# Reading a nanobody interface with a YcfA protein

The target is the putative RNA binding protein YcfA (HicA-like mRNA interferase family) from an unclassified Kribbella, possibly just one domain of it.

Target sequence: MICRLCCLVTRLTLVKAREVIRAIQRAGGTQTRQVGSHRRFRVDYTRPDGSPGIVFTTVPDHGGDIPIGTLASIEKALEPALGKGWLRG

Starting nanobody: QVQLVESGGGLVQPGGSLRLSCAASGFTFSRHHMNWYRQVPGQGLEWVTSISRSGKANYADSVKGRFTVSRDNPKSTVSLQMNSLKPEDTGVYYCMAWRLLEPEEEHWGQGTQVTVSS

Modelled complex:
């Protein structure tokens, strides 16, 4: 007897560049420059030893959804300042 | 029902201190980042500070070294200790809770007045 409910394929929520940019800014990030559709953000933080630290990321603002790998890269780049899972959960 | 309630505002002299508190209910507080904003008379809404769901704090340059944000997840509260207050810190202070995904959420309090005046 086999009764397994179907494999649930969970699609990631489609996320626009504007939503990611807003999240970075809400977290205290500021845009430092823009080259074409690529916006660079800076986030200041305090390292565990009390010294100042800075992290950067680039957000591709092409008007469409941000690829999942790019979201993961943005999340990881800002982890020292914002913590693990700060963007995706 | 989602609710954020700020308290602790008031009138204080320059150089004084205030501690604001924001009590949250109706949502999973520990999954949200928490922000403080202020509405300065004659100006737009200004970001003051953020504290991530994991407790990482960040501050606007204008308040660094003077303000300290903290959160107490068991009590579902975020606090803002404001020291060395200046007249330009006058405004209505709002707490805000947010998360981007699963699901995207944004919740605002109604604000508390802070007045720094001689």

Numbering runs sequentially along each chain, with no antibody scheme. Every structure and effect described here is a computed prediction that no experiment has checked.

The starting nanobody sits against the target's helical Arg26 and Ala27, with its Asn35, Trp47 and Ser50 hydrogen bonding to the Arg26 backbone. From CDR3, Trp98 lies against the same helix, while Glu104 and Glu106 form salt bridges with the target's Arg22 and Arg26. CDR1 and CDR2 cover the target's Ala81, Leu82 and Trp86.

Each round makes mutations in the binder's parent sequence, the best design so far, and is judged against it.

## The CDR1 and CDR2 face

Would arginine 53 to serine and lysine 56 to valine hurt how this binder sticks to the target?

Yes, they are predicted to hurt. Arg53 rests against the target's Gly89, whereas the short serine finds no lasting partner. Val56 keeps lysine's contacts with the target's Ala81 and Leu82 but loses Gly83. Reduced reach may be the cost at either position, and the starting design remains the parent.

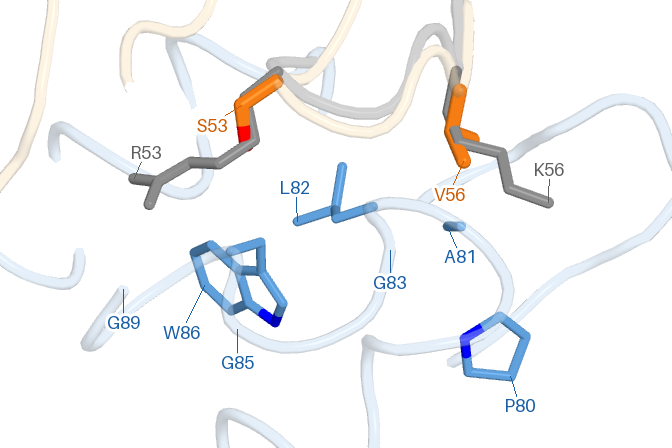
Lysine 56 to valine and arginine 53 to serine near the target's Ala81, Leu82 and Gly89, with old side chains gray, new ones orange and target residues blue. Here and below, any dashes link polar atoms that lie close in one sampled model; the description keeps to bonds found in a majority of the models.

Briefly: histidine 33 to phenylalanine plus lysine 56 to isoleucine, and binding?

Predicted binding improves greatly, and both mutations are carried forward. Phe33 gives up histidine's hydrogen bond to the target's Trp86 backbone but touches both Trp86 and Leu82. Ile56 keeps the target's Ala81 and trades Leu82 and Gly83 for Tyr45. The binder's Arg53, Ala57 and Asn58 also gain hydrogen bonds to the target backbone. Nonpolar side chains plausibly suit these greasy surfaces, though neither mutation can be credited alone.

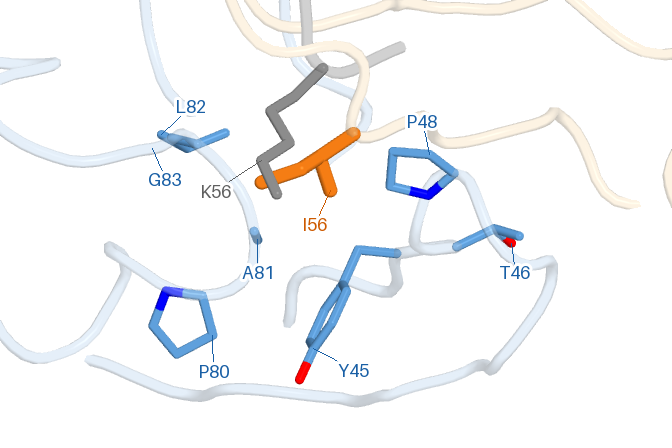
Lysine 56 to isoleucine beside the target's Tyr45, Ala81 and Leu82.

Does isoleucine 56 to tyrosine, with glutamate 106 to glutamine, weaken the interaction?

Yes, the modelled interaction weakens sharply. Tyr56 holds the target's Ala81 but loses Tyr45, suggesting that a large ring fits less well. Neutral Gln106 reduces the salt bridge with the target's Arg26 to a hydrogen bond.

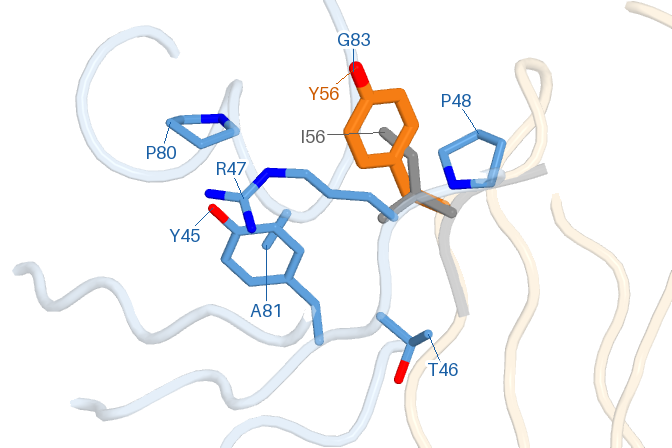
Isoleucine 56 to tyrosine beside the target's Tyr45, Pro80 and Ala81.

## CDR3 and the neighboring loops

Would histidine 32 to tyrosine, proline 103 to aspartate and glutamate 105 to aspartate loosen the binder's hold?

No, the prediction shows no real effect, and the parent sequence stays. None of these positions keeps in contact with the target before or after, which probably explains their tolerance.

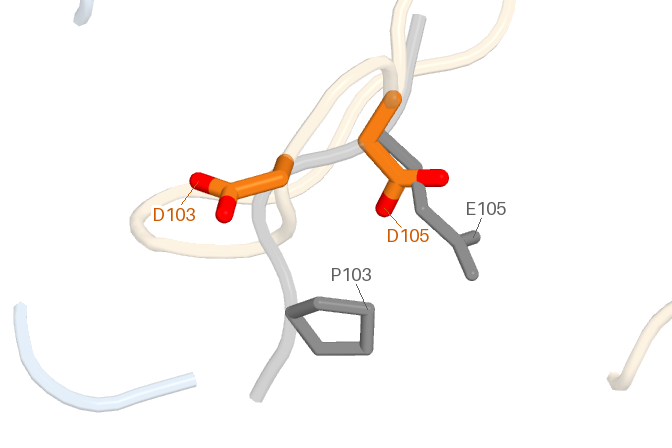
Proline 103 to aspartate and glutamate 105 to aspartate, with the old binder laid onto the new pose and no target residue close enough to draw.

What do arginine 53 to lysine, arginine 99 to tyrosine and leucine 101 to alanine mean for binding?

They severely impair predicted binding. Arg53 hydrogen bonds to the backbone of the target's Lys84 and Gly85, which lysine only grazes. Lysine keeps the charge, so arginine's broader set of hydrogen bond donors may be what counts. Positions 99 and 101 have only faint contacts to lose, but could share the blame.

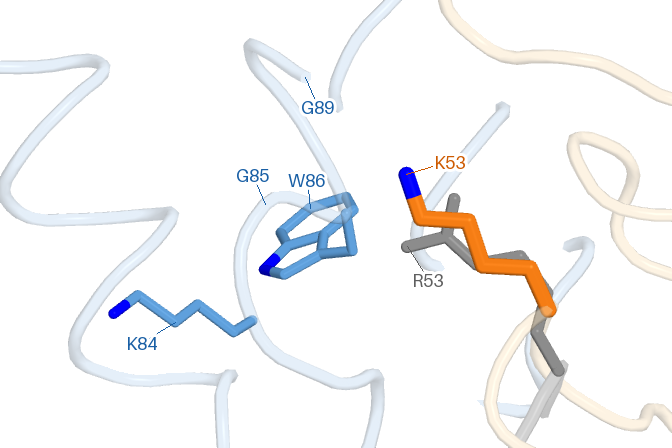
Arginine 53 to lysine near the target's Lys84, Gly85 and Gly89.

Is the interaction weaker with isoleucine 56 to histidine and glutamate 106 to alanine?

Yes, it is predicted to weaken. His56 leaves the target's Tyr45 and lies against Ala81, Leu82 and Gly83, much as the original lysine does. Ala106 cannot form a salt bridge with the target's Arg26. The binder's Ser50 and Ser52 regain hydrogen bonds to the target backbone, apparently without making up the loss.

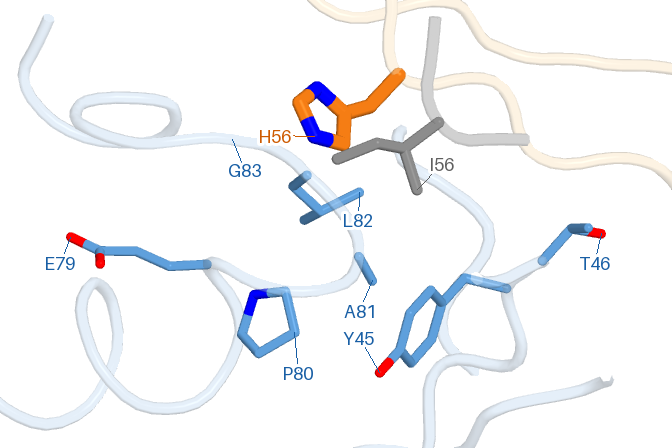
Isoleucine 56 to histidine among the target's Tyr45, Ala81, Leu82 and Gly83.

Would glutamate 104 to glycine, glutamate 105 to aspartate and glutamate 106 to aspartate hurt binding?

No, there is likely no real effect, and the mutations are not kept. In this parent, Glu104 only brushes the target's Arg22, and position 105 makes no stable contact. Asp106 preserves the salt bridge to the target's Arg26, suggesting that either acid serves.

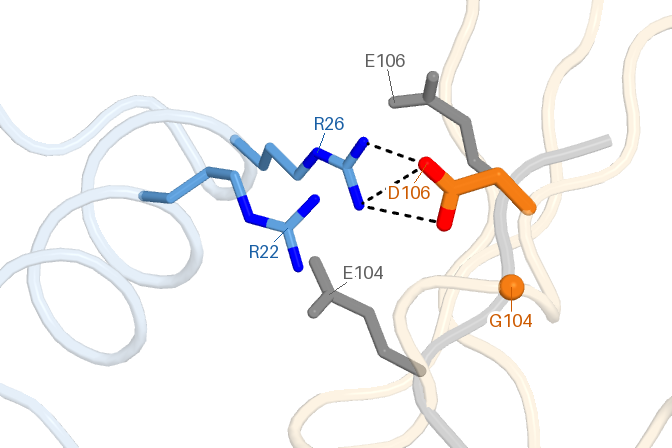
Glutamate 106 to aspartate and glutamate 104 to glycine near the target's Arg22 and Arg26.

Briefly: arginine 53 to lysine plus arginine 99 to leucine, and binding?

Predicted binding is badly impaired, and no reliable placement of the binder emerges. In the parent, Arg53 bonds to the target's Lys84 and Gly85 backbone, while Arg99 merely skims Arg26. That points toward Arg53, but both lysine variants also replace Arg99, so the effects cannot be separated.

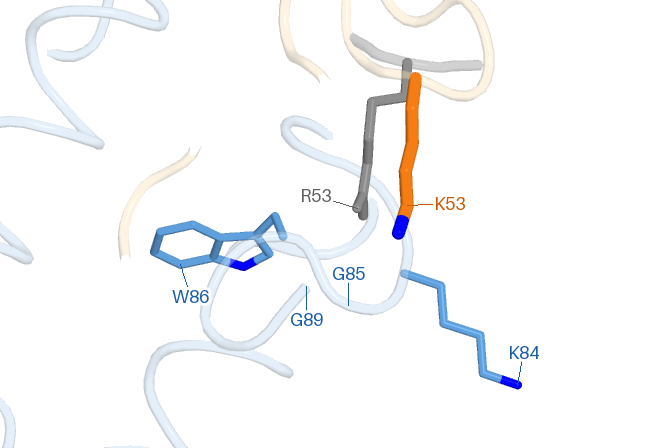
Arginine 53 to lysine by the target's Lys84, Gly85 and Trp86.

## The edges of CDR2

Does serine 52 to alanine, with tyrosine 59 to asparagine, weaken the interaction?

Yes, the computed interaction is much weaker. Ser52 sits against the target's Leu82, which alanine hardly reaches, and Asn59 loses tyrosine's light touch on the target's Thr46. The binder's Asn58 also stops nestling against the target's Asp44. These modest changes do not fully explain so large a drop.

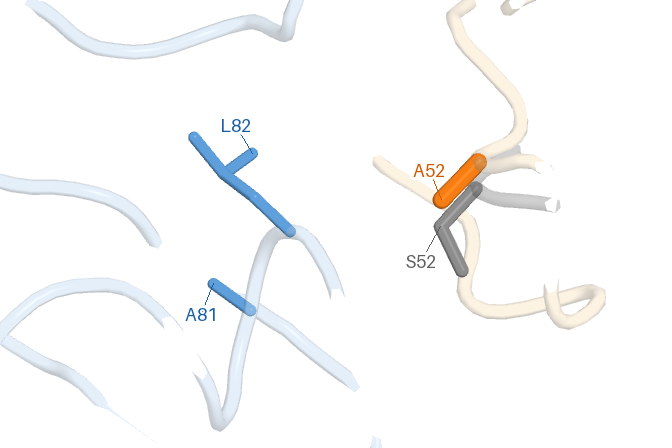
Serine 52 to alanine beside the target's Ala81 and Leu82.

Would phenylalanine 33 to tryptophan, glycine 55 to alanine and tyrosine 59 to phenylalanine hurt the binder's grip?

Yes, they are predicted to hurt considerably. Trp33 keeps the target's Leu82 and Trp86, adding Ala27 and a hydrogen bond to the Trp86 backbone. However, positions 55 and 59 lose their faint contacts, Ile56 leaves the target's Tyr45, and Arg53 exchanges its bond to Lys84 for one to Trp86. The added bulk may displace CDR2, so a local gain need not help overall.

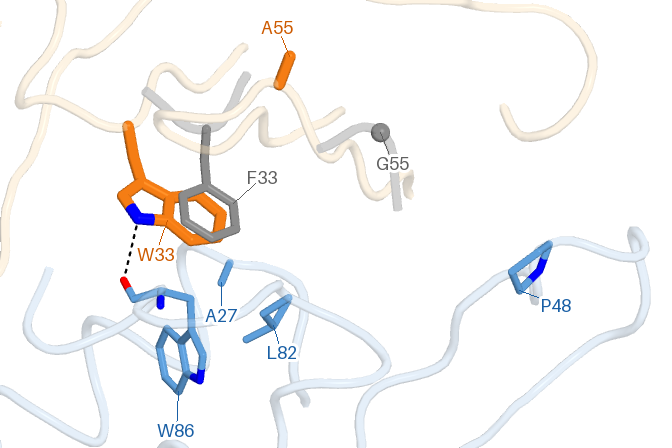
Phenylalanine 33 to tryptophan and glycine 55 to alanine near the target's Ala27, Pro48, Leu82 and Trp86.

## Across all three loops

What happens to binding with methionine 34 to valine, proline 103 to aspartate and glutamate 106 to aspartate?

Predicted binding improves, and all three join the parent sequence. Positions 34 and 103 stay clear of the target, and Asp106 retains the salt bridge to its Arg26. Elsewhere, the binder's Leu100 gains the target's Val15 and Glu102 pairs with Arg18, although Arg99 approaches the like-charged Arg11. An indirect shift in CDR3 seems plausible. Both aspartates appear in earlier neutral rounds, but Val34 is never tested alone, so the credit stays shared.

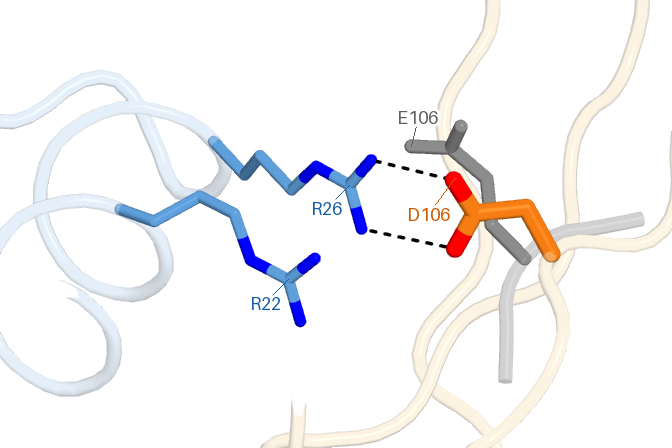
Glutamate 106 to aspartate beside the target's Arg22 and Arg26.

Do phenylalanine 33 to tyrosine, arginine 53 to tyrosine and glycine 55 to leucine weaken the interaction?

Yes, the prediction is far poorer and yields no trustworthy complex. In the parent, Arg53 bonds to the backbone of the target's Lys84, Gly85 and Gly89, a pattern tyrosine is unlikely to reproduce. Tyr33 adds a hydroxyl where phenylalanine meets the target's Leu82, and Leu55 might crowd the target's Thr46 and Pro48.

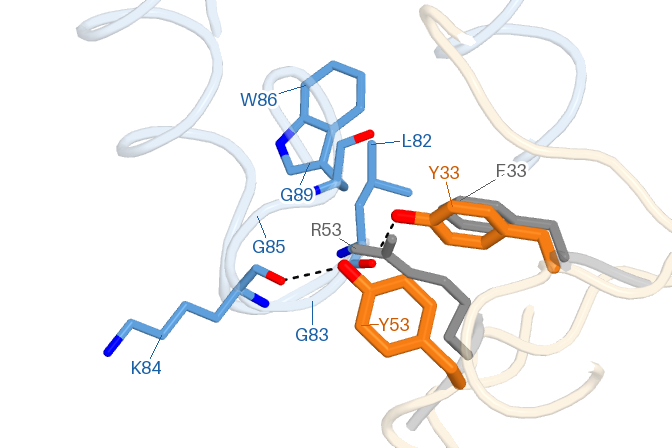
Arginine 53 to tyrosine and phenylalanine 33 to tyrosine near the target's Leu82, Lys84, Gly85 and Gly89.

Would tryptophan 98 to glutamate and glutamate 104 to tryptophan hurt how the binder sticks?

Yes, heavy damage is predicted, and the binder's position becomes uncertain. Trp98 lays a broad ring against the target's Ala23 and Arg26, which glutamate cannot imitate. In this parent, Glu104 forms a salt bridge with the target's Arg11, impossible for tryptophan. Either loss could matter.

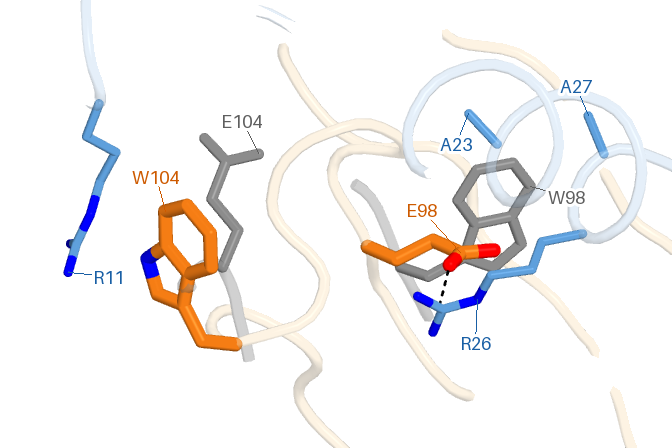
Tryptophan 98 to glutamate and glutamate 104 to tryptophan near the target's Arg11, Ala23 and Arg26.

Briefly: phenylalanine 33 to histidine plus isoleucine 56 to lysine, and binding?

Modelled binding suffers greatly, with no dependable docking. Restoring the starting residues puts polar groups where Phe33 meets the target's Leu82 and Ile56 meets Tyr45, Pro80 and Ala81. This supports the value of the nonpolar pair, again without separating its members.

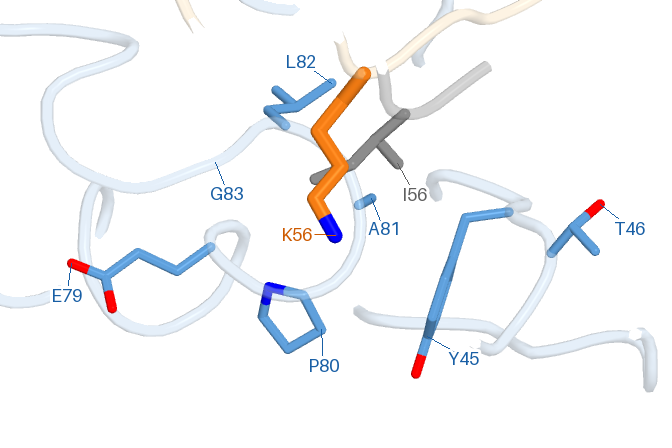
Isoleucine 56 to lysine near the target's Tyr45, Pro80 and Ala81.

Does arginine 53 to threonine, with asparagine 58 to proline, weaken the interaction?

Yes, it is predicted to weaken drastically, leaving the arrangement unresolved. Asn58 hydrogen bonds to the backbone of the target's Ala27, Gly28 and Asp44. Proline has no donor for such bonds, and threonine is probably too short to replace Arg53 at the target's Lys84 and Gly85.

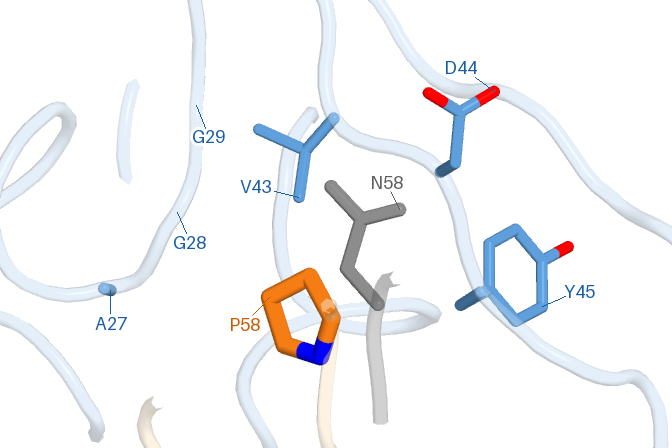
Asparagine 58 to proline near the target's Ala27, Gly28 and Asp44.

Would arginine 53 to isoleucine, methionine 96 to tyrosine and leucine 100 to tyrosine harm binding?

Yes, they are expected to do serious harm, and no convincing binding mode appears. Isoleucine's side chain cannot make Arg53's hydrogen bonds. Leu100 fits against the target's Val15, Glu19 and Leu87, where tyrosine may be too bulky, while Met96 only grazes Arg26. Any of the three could contribute.

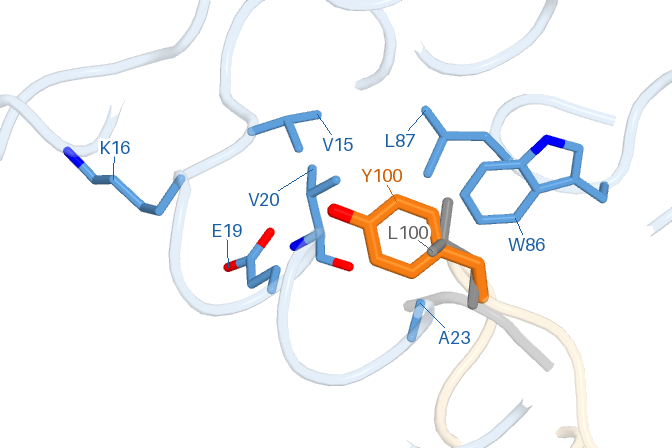
Leucine 100 to tyrosine among the target's Val15, Glu19 and Leu87.

Briefly: serine 50 to glycine plus isoleucine 56 to methionine, and binding?

Predicted binding falls steeply. Gly50 loses serine's contact with the target's Ala27. Met56 keeps the target's Tyr45 and Ala81, trading Pro80 for Arg47 and Pro48. Meanwhile, the binder's Trp47 loses its hydrogen bond to Arg26, and Arg53 loses those to Lys84 and Gly89. Covering Tyr45 apparently cannot compensate for a disturbed network.

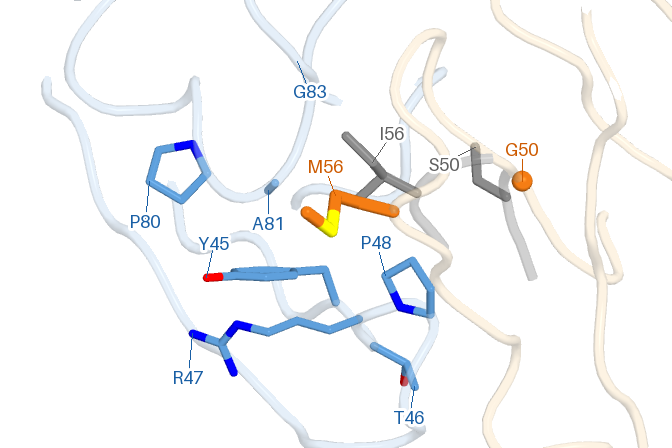
Isoleucine 56 to methionine and serine 50 to glycine, with the target's Tyr45, Arg47, Pro48 and Ala81.

## What this target wants from a binder

The best design comes from round 11 and carries Phe33, Val34, Ile56, Asp103 and Asp106. Its predicted binding is far better than the start's, with a confidently modelled interface.

Final nanobody: QVQLVESGGGLVQPGGSLRLSCAASGFTFSRHFVNWYRQVPGQGLEWVTSISRSGIANYADSVKGRFTVSRDNPKSTVSLQMNSLKPEDTGVYYCMAWRLLEDEEDHWGQGTQVTVSS

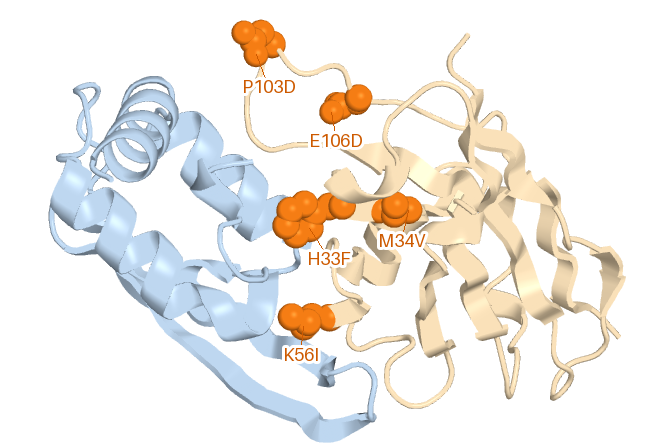
The whole final complex, with the target pale blue, the binder pale orange and side chains that differ from the start as orange spheres.

Every round changes several residues, so preferences at single positions are inferences. The predictions favor nonpolar side chains of the right size: Phe33 on the target's Leu82, Ile56 against Tyr45, Pro80 and Ala81, Trp98 along Ala23 and Arg26, and Leu100 by Val15 and Leu87.

They also favor hydrogen bond donors facing the target's backbone: Arg53 at Lys84, Gly85 and Gly89, Asn58 at Ala27, Gly28 and Asp44, and Asn35 and Trp47 at Arg26. The target's arginines suit acids in CDR3, with aspartate or glutamate at 106 for Arg26 and, in the final design, Glu102 for Arg18 and Glu104 for Arg11. Binder positions 32, 103 and 105 appear tolerant.

The predictions argue against replacing Arg53, even with lysine, neutralizing position 106, putting rings or charge at 56, enlarging Phe33 or Gly55, and trimming Ser50 or Ser52.